Scientist: The target is a gammaproteobacterial L-rhamnonate dehydratase, possibly just one domain of it: MVMRGSVKNAAMVADMREKCGPDFWLMLDCWMSQDVNYATKLAHACAPFNLKWIEECLPPQQYEGYRELKRNAPAGMMVTSGEHHGTLQSFRTLAETGIDIMQPDVGWCGGLTTLVEIAALAKSRGQLVVPHGSSVYSHHAVIYFH

The starting design is an 86-residue minibinder: HMTLEEKVKLVQDLFDKAKKSLGVEIPDIDIEKLLKAPGESEFTAKAPNGSYIRMIFDKDTVIFTRTPAWMDPDNPGKLILIRPLN

The predicted pose of the binder on its target:
Amino acid sequence: MVMRGSVKNAAMVADMREKCGPDFWLMLDCWMSQDVNYATKLAHACAPFNLKWIEECLPPQQYEGYRELKRNAPAGMMVTSGEHHGTLQSFRTLAETGIDIMQPDVGWCGGLTTLVEIAALAKSRGQLVVPHGSSVYSHHAVIYFH
Amino acid sequence: HMTLEEKVKLVQDLFDKAKKSLGVEIPDIDIEKLLKAPGESEFTAKAPNGSYIRMIFDKDTVIFTRTPAWMDPDNPGKLILIRPLN
Repeated sequence: MVMRGSVKNAAMVADMREKCGPDFWLMLDCWMSQDVNYATKLAHACAPFNLKWIEECLPPQQYEGYRELKRNAPAGMMVTSGEHHGTLQSFRTLAETGIDIMQPDVGWCGGLTTLVEIAALAKSRGQLVVPHGSSVYSHHAVIYFH
Repeated sequence: HMTLEEKVKLVQDLFDKAKKSLGVEIPDIDIEKLLKAPGESEFTAKAPNGSYIRMIFDKDTVIFTRTPAWMDPDNPGKLILIRPLN
């Protein structure tokens, strides 16, 4: 069941890569809709099309799932999450999973003070922060440094 | 390092491709004026298949997103395309 959806989604990613050419970064935001097995298979099916990252594949509390997804992700593909994490402690736990990019949303994470603390946490671990809903400046910075 | 003229052409070509390949209607816009303005410009549109397209750009970056009805209705997702202009 899940495998057939991942094949159709990978075919749509392939079509978009063909239409947009090699110069676009291409990412897939999954909005908490998957499980680890589905997300892992989808990531590998999309790797030939140079998918740059796969975003928010799992519900926020599935930290071991994120750890497994990151461990098994195709080489060069980043794993990202954070839009629906609501506390500094949740971001500490998320950071420990080893995912590449944390994406706090200012409204969900409890405000700018918490965002600053999340940024400091990520810096200490060599992880990236791209606030959800941020301007093109944030995405541009990620492109240039990766 | 792109000139303003090169950036206008690139963004115009990307919008033309989006209209042709994705079937979205894009309003007539003065891309040069928007690239000169501070901040970012954003457009949203509904494609014929029901998906929702969002296009955001400034002088340095173009972002396209598609929230596709073509993904499983019980497993929604979004394609995100990013193109640096510099």

How does it sit?

Colleague: Binder strand 4 runs along a target strand, with Lys78, Ile80 and Ile82 making backbone hydrogen bonds to the target's Asp29, Met27 and Trp25. The binder's Leu81 nestles among target Met16, Cys20, Phe24 and Leu26, while strands 2 and 3 lean on target Val136. All structures and binding outcomes here are computed predictions, not measurements.

Scientist: What happens with E40K, M71Q, P76K and K78E?

Colleague: Predicted binding is far weaker, with no reliable pose. The binder's Glu40 had hydrogen-bonded to the backbone of target Val136, and Lys78 had paired with target Asp29. Glu78 might repel that aspartate, but the changes can't be separated. The baseline remains the starting design.

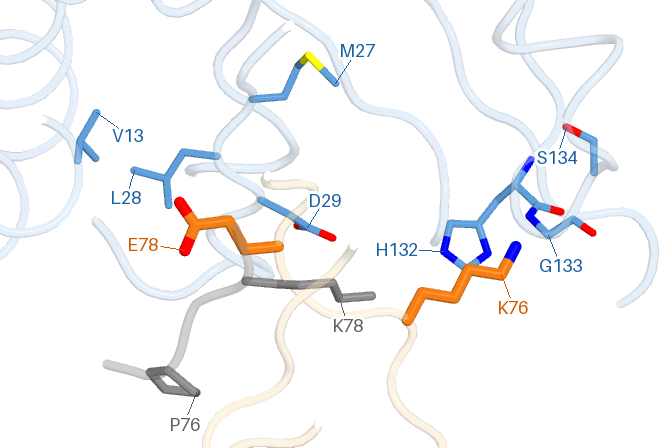
K78E and P76K are overlaid on the earlier pose near target Met27, Leu28 and Asp29, with old side chains gray, new ones orange and target residues blue. Dashes in these pictures mark polar contacts in a single prediction; the discussion ignores those that don't recur across predictions.

Scientist: And K59R, L81E, I82E and R83F?

Colleague: This mutant comes out far behind in the prediction and has no dependable placement. Three consecutive interface residues on strand 4 change together. Putting a charge into the greasy site of binder Leu81 is one plausible cost.

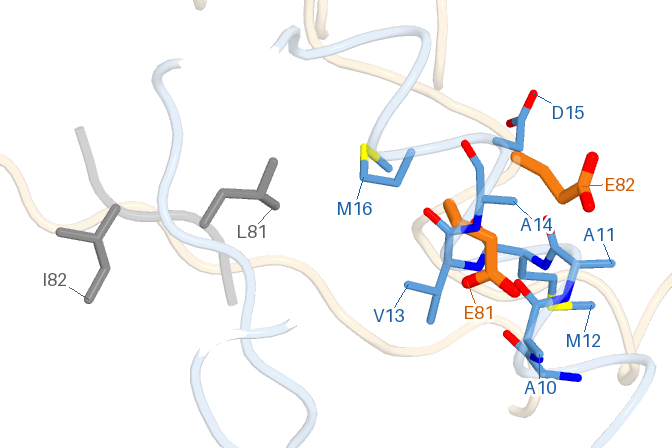
L81E and I82E are overlaid on the earlier pose, with target Met12, Val13 and Met16.

Scientist: What about S21H, F43K, I80T and I82E?

Colleague: Predicted binding is sharply reduced, and the pose is uncertain. The binder's Ile80 and Ile82 both rested on target Met27, so making both polar may remove too much hydrophobic cover.

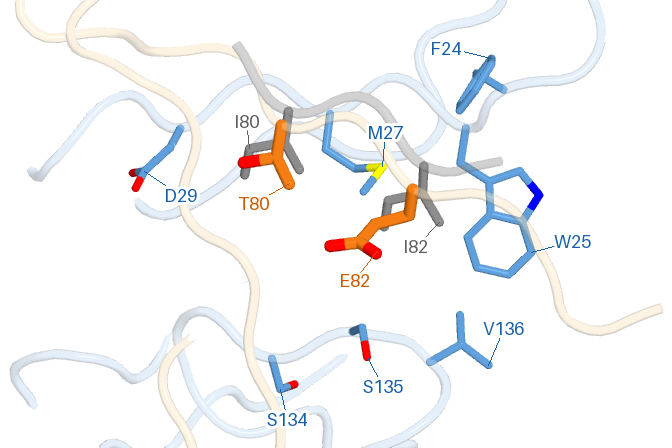
I82E and I80T appear with target Trp25, Met27 and Asp29.

Scientist: How do L14M, I63E, N75Y and I82T fare?

Colleague: They score far below the baseline in predicted binding, with no trustworthy pose. Binder Ile63 and Ile82 had both touched target His139, and Leu14 touched target Phe24. Losing both isoleucines could loosen the histidine's patch, though that is only an inference.

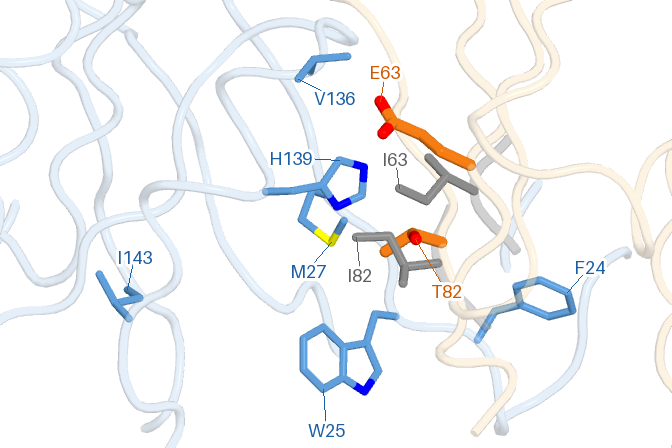
I82T and I63E are shown with target Met27, Val136 and His139.

Scientist: Take D58Q, K59R, I63M and R83E.

Colleague: Together they are predicted to diminish binding greatly, leaving the placement unresolved. Binder Asp58 and Ile63 lay against target Val136, and Arg83 against target Asp23 and Phe24. Glu83 would bring a like charge toward that aspartate, which may contribute.

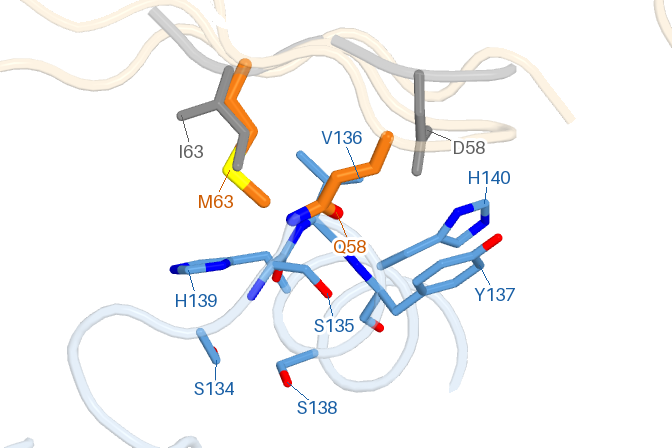
I63M and D58Q are overlaid on the earlier pose beside target Val136, His139 and His140.

Scientist: What do N75L and G77E do?

Colleague: Predicted binding is much weaker, and no convincing pose emerges. Binder Asn75 had no lasting contact and Gly77 only grazed target Asp29, so lost contacts explain little. Glu77 might repel the aspartate or strain the loop.

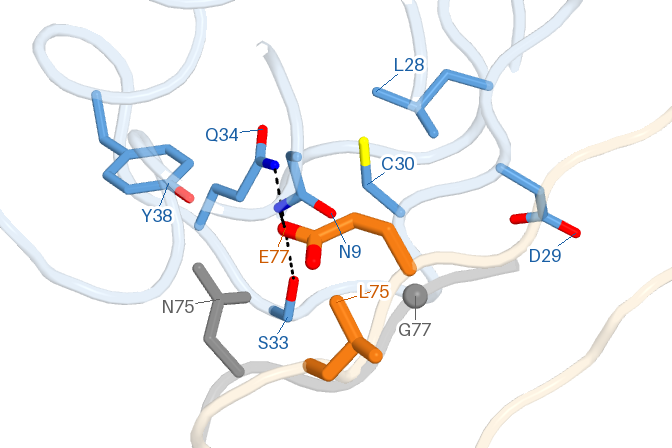
G77E and N75L appear with target Asn9, Asp29 and Ser33.

Scientist: And I56M with D60W?

Colleague: Predicted binding is essentially unchanged. Binder Met56 only brushes target Val136, and Trp60 gives up Asp60's contact with target His140. Meanwhile, binder Lys17 and Val62 reach target Lys19 and Phe24, perhaps compensating. Neither change is kept.

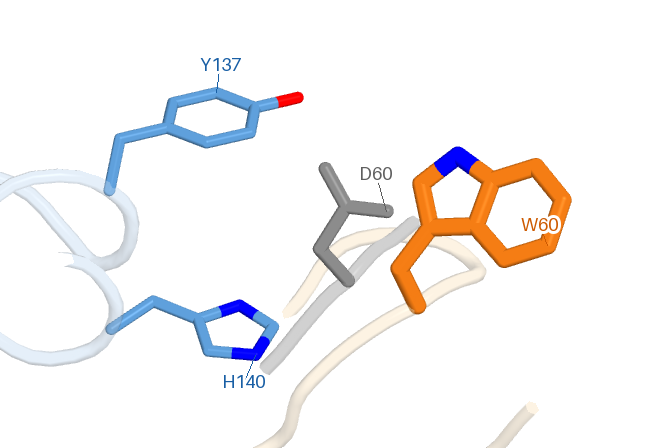
D60W is shown with target Tyr137 and His140.

Scientist: What about I63T, W70Y, M71T and L81V?

Colleague: That mutant comes out far behind in the prediction, without a credible pose. Binder positions 63 and 81 both get smaller side chains, which may underfill their sites at target Val136 and Leu26. The loop changes could matter too.

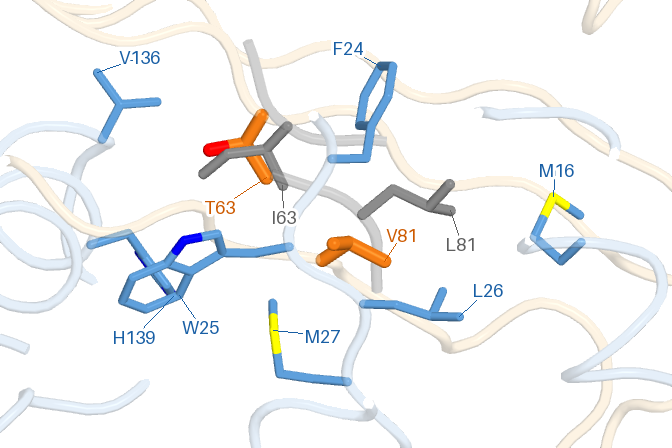
L81V and I63T are overlaid on the earlier pose near target Phe24, Leu26 and Val136.

Scientist: How about K20E and E40R?

Colleague: Predicted binding is improved, and this becomes the baseline. Neither new side chain holds a target contact, and Glu40's hydrogen bond to target Val136 disappears, so direct contacts don't explain it. The binder seems to shift: Leu14, Lys17 and Val62 gain target Cys20, Lys19 and Phe24, while Asp60 and Ile63 leave target His140 and His139.

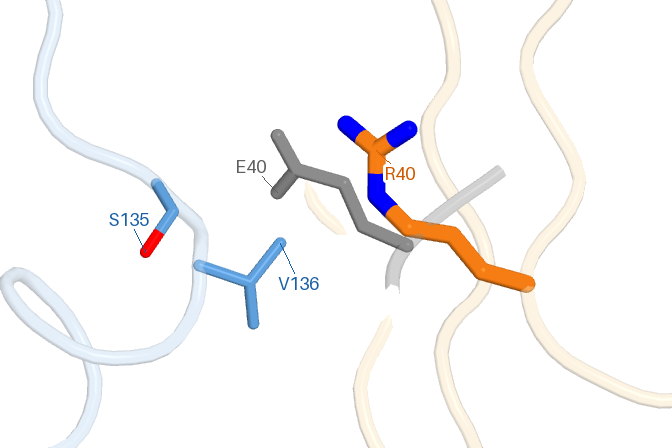
E40R appears with target Ser135 and Val136.

Scientist: On that baseline, what do K17S and I82E give?

Colleague: Far weaker predicted binding, with no settled pose. Binder Lys17 had lain along target Asp15, Met16 and Lys19, and Ile82 against target Met27, His139 and Ile143. This design may be unable to spare both sets of contacts.

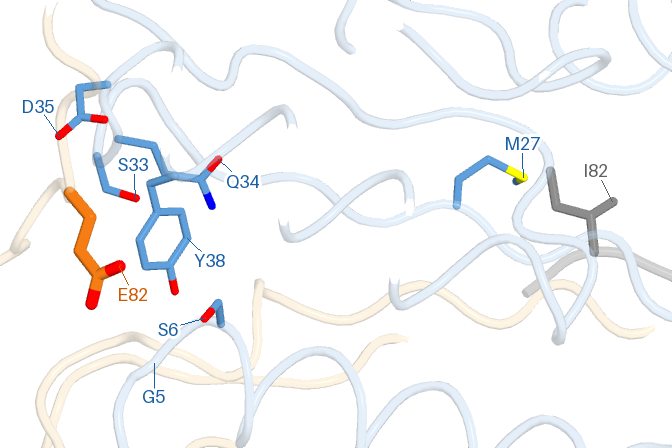
I82E is overlaid on the earlier pose, with target Met27, Ser33 and Tyr38.

Scientist: And L10F, V62F, F64Y and I82E?

Colleague: They are predicted to diminish binding severely, and the placement is again unreliable. Binder Leu10 and Val62 both touched target Phe24, so two phenylalanines might crowd it, just as position 82 loses its hydrophobic side chain.

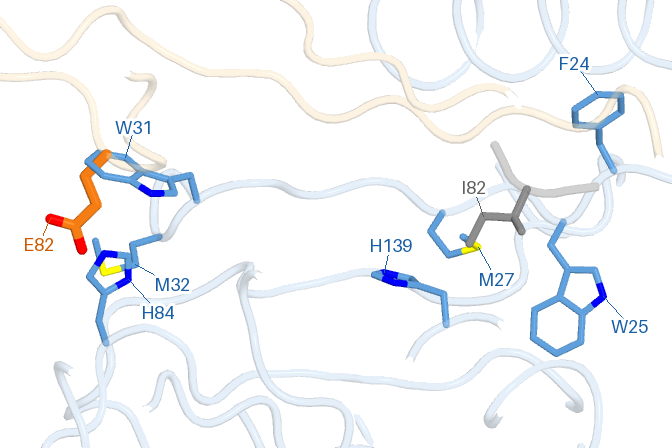
I82E is overlaid on the earlier pose near target Trp25, Met27 and His139.

Scientist: What happens with R66M, N75P and L81I?

Colleague: The mutant comes out ahead in the prediction, and all three carry forward. Binder Met66 keeps Arg66's contact with target Met12 and adds Met16, a good nonpolar match. Where Asn75 only skimmed target Asn9, Pro75 hydrogen-bonds to it through the backbone and rests on target Ser33. Binder Trp70 also reaches that asparagine. Ile81 retains target Phe24 and Leu26 but loses Met16 and Cys20. No single change can claim the gain.

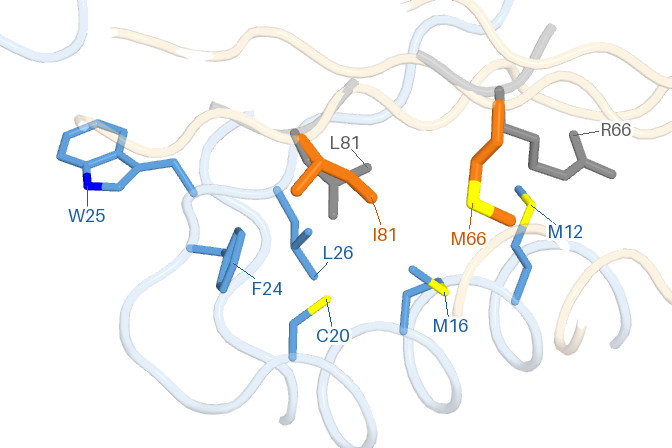
L81I and R66M are shown with target Met12, Met16, Phe24 and Leu26.

Scientist: What about K17S, P73E, I82E and P84K?

Colleague: Predicted binding is stronger, making this the baseline. Binder Glu73 forms a salt bridge with target Arg4, where proline had no steady contact. Glu82 keeps the backbone pairing with target Trp25 and trades side-chain contact with Trp25 and Met27 for hydrogen bonds to target His139. Ser17 loses its predecessor's hydrogen bond to target Lys19 but touches both Lys19 and Met16. Lys84 makes no lasting contact.

K17S with I82E fared badly in the earlier prediction, so context matters. Perhaps the extra hold on the target's first helix now supports them.

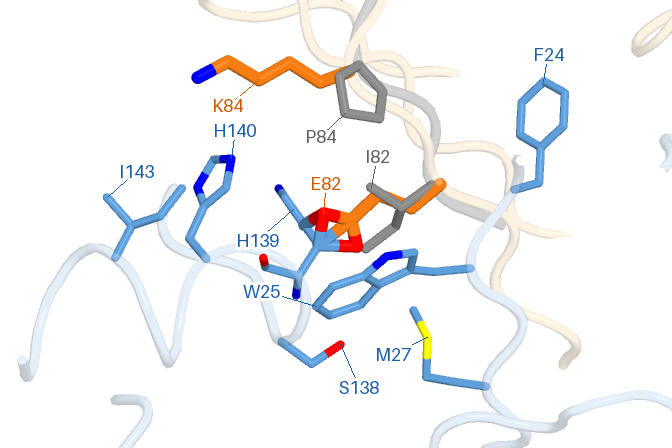
I82E and P84K appear with target Trp25, Met27 and His139.

Scientist: And A47G with G77V?

Colleague: Predicted binding stays about level, so the baseline stands. Binder Val77 touches target Asn9 and Leu28 but loses Gly77's backbone hydrogen bond to Asn9. Binder Glu73 switches its salt bridge from target Arg4 to Lys8, and position 47 stays out of contact. These exchanges may roughly cancel.

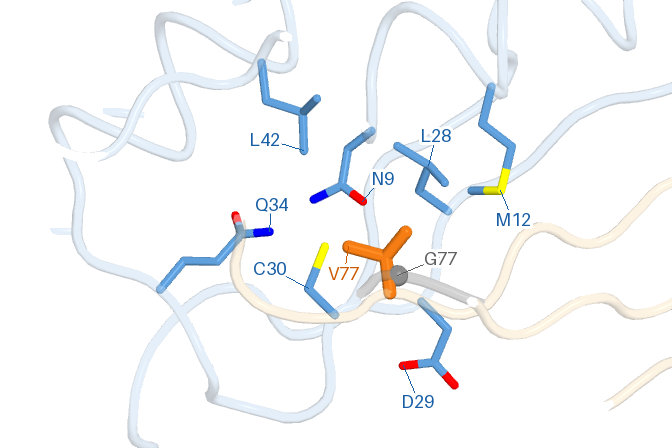
G77V is shown with target Asn9, Leu28 and Asp29.

Scientist: How do S17Q and S21A compare?

Colleague: They score about the same in predicted binding and aren't retained. Binder Gln17 gains a hydrogen bond to the backbone of target Lys19 but leaves Met16. Ala21 still touches target Met16 but cannot make Ser21's hydrogen bond to target Asp15. One polar contact seems to replace another.

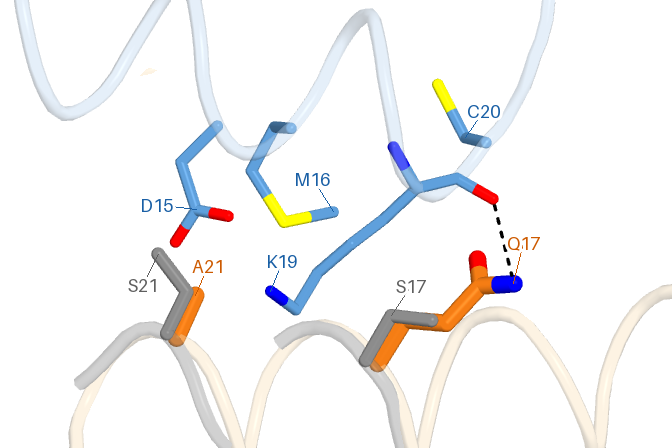
S17Q and S21A appear with target Asp15, Met16 and Lys19.

Scientist: What do E20R and T61S do?

Colleague: Predicted binding is reduced. Binder Glu20 lay against target Lys19, and arginine puts a like charge there. Ser61, lacking threonine's methyl group, loses target His139 and only grazes His140. Either could be responsible, and both are dropped.

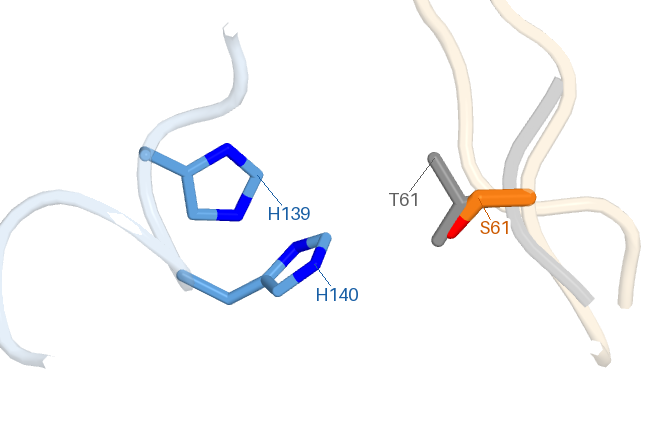
T61S is shown with target His139 and His140.

Scientist: Which design is best overall?

Colleague: The one carrying K17S, K20E, E40R, R66M, P73E, N75P, L81I, I82E and P84K. Its predicted binding is far stronger than the start's, with a confidently modelled interface. Its sequence is: HMTLEEKVKLVQDLFDSAKESLGVEIPDIDIEKLLKAPGRSEFTAKAPNGSYIRMIFDKDTVIFTMTPAWMDEDPPGKLIIERKLN

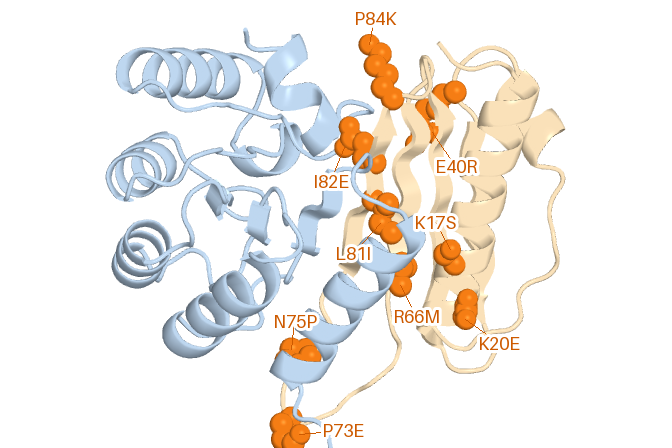
The final complex shows the target in pale blue and the binder in pale orange, with side chains that differ from the start as orange spheres.

Scientist: So what does this target want from a binder?

Colleague: The predictions favor backbone pairing from binder positions 78, 80 and 82 to target Asp29, Met27 and Trp25. Around that, they favor nonpolar side chains: Met66 and Leu79 on target Met12 and Met16, Ile80 on target Met27, and Leu10, Leu14 and Ile81 around target Phe24.

At the edges, they favor complementary charges: binder Glu20, Asp72, Glu73, Lys78 and Arg83 near target Lys19, Lys8, Arg4, Asp29 and Asp23, respectively. The binder loop bearing Trp70 and Pro75 holds target Asn9. Thr61 and Glu82 meet target His139, though the glutamate is favored only in the later background.

They argue against like charges facing each other, a charged or smaller residue at binder position 81, and stripping several hydrophobic contacts from strands 3 and 4 at once. Since the changes all came in groups, these preferences remain inferences.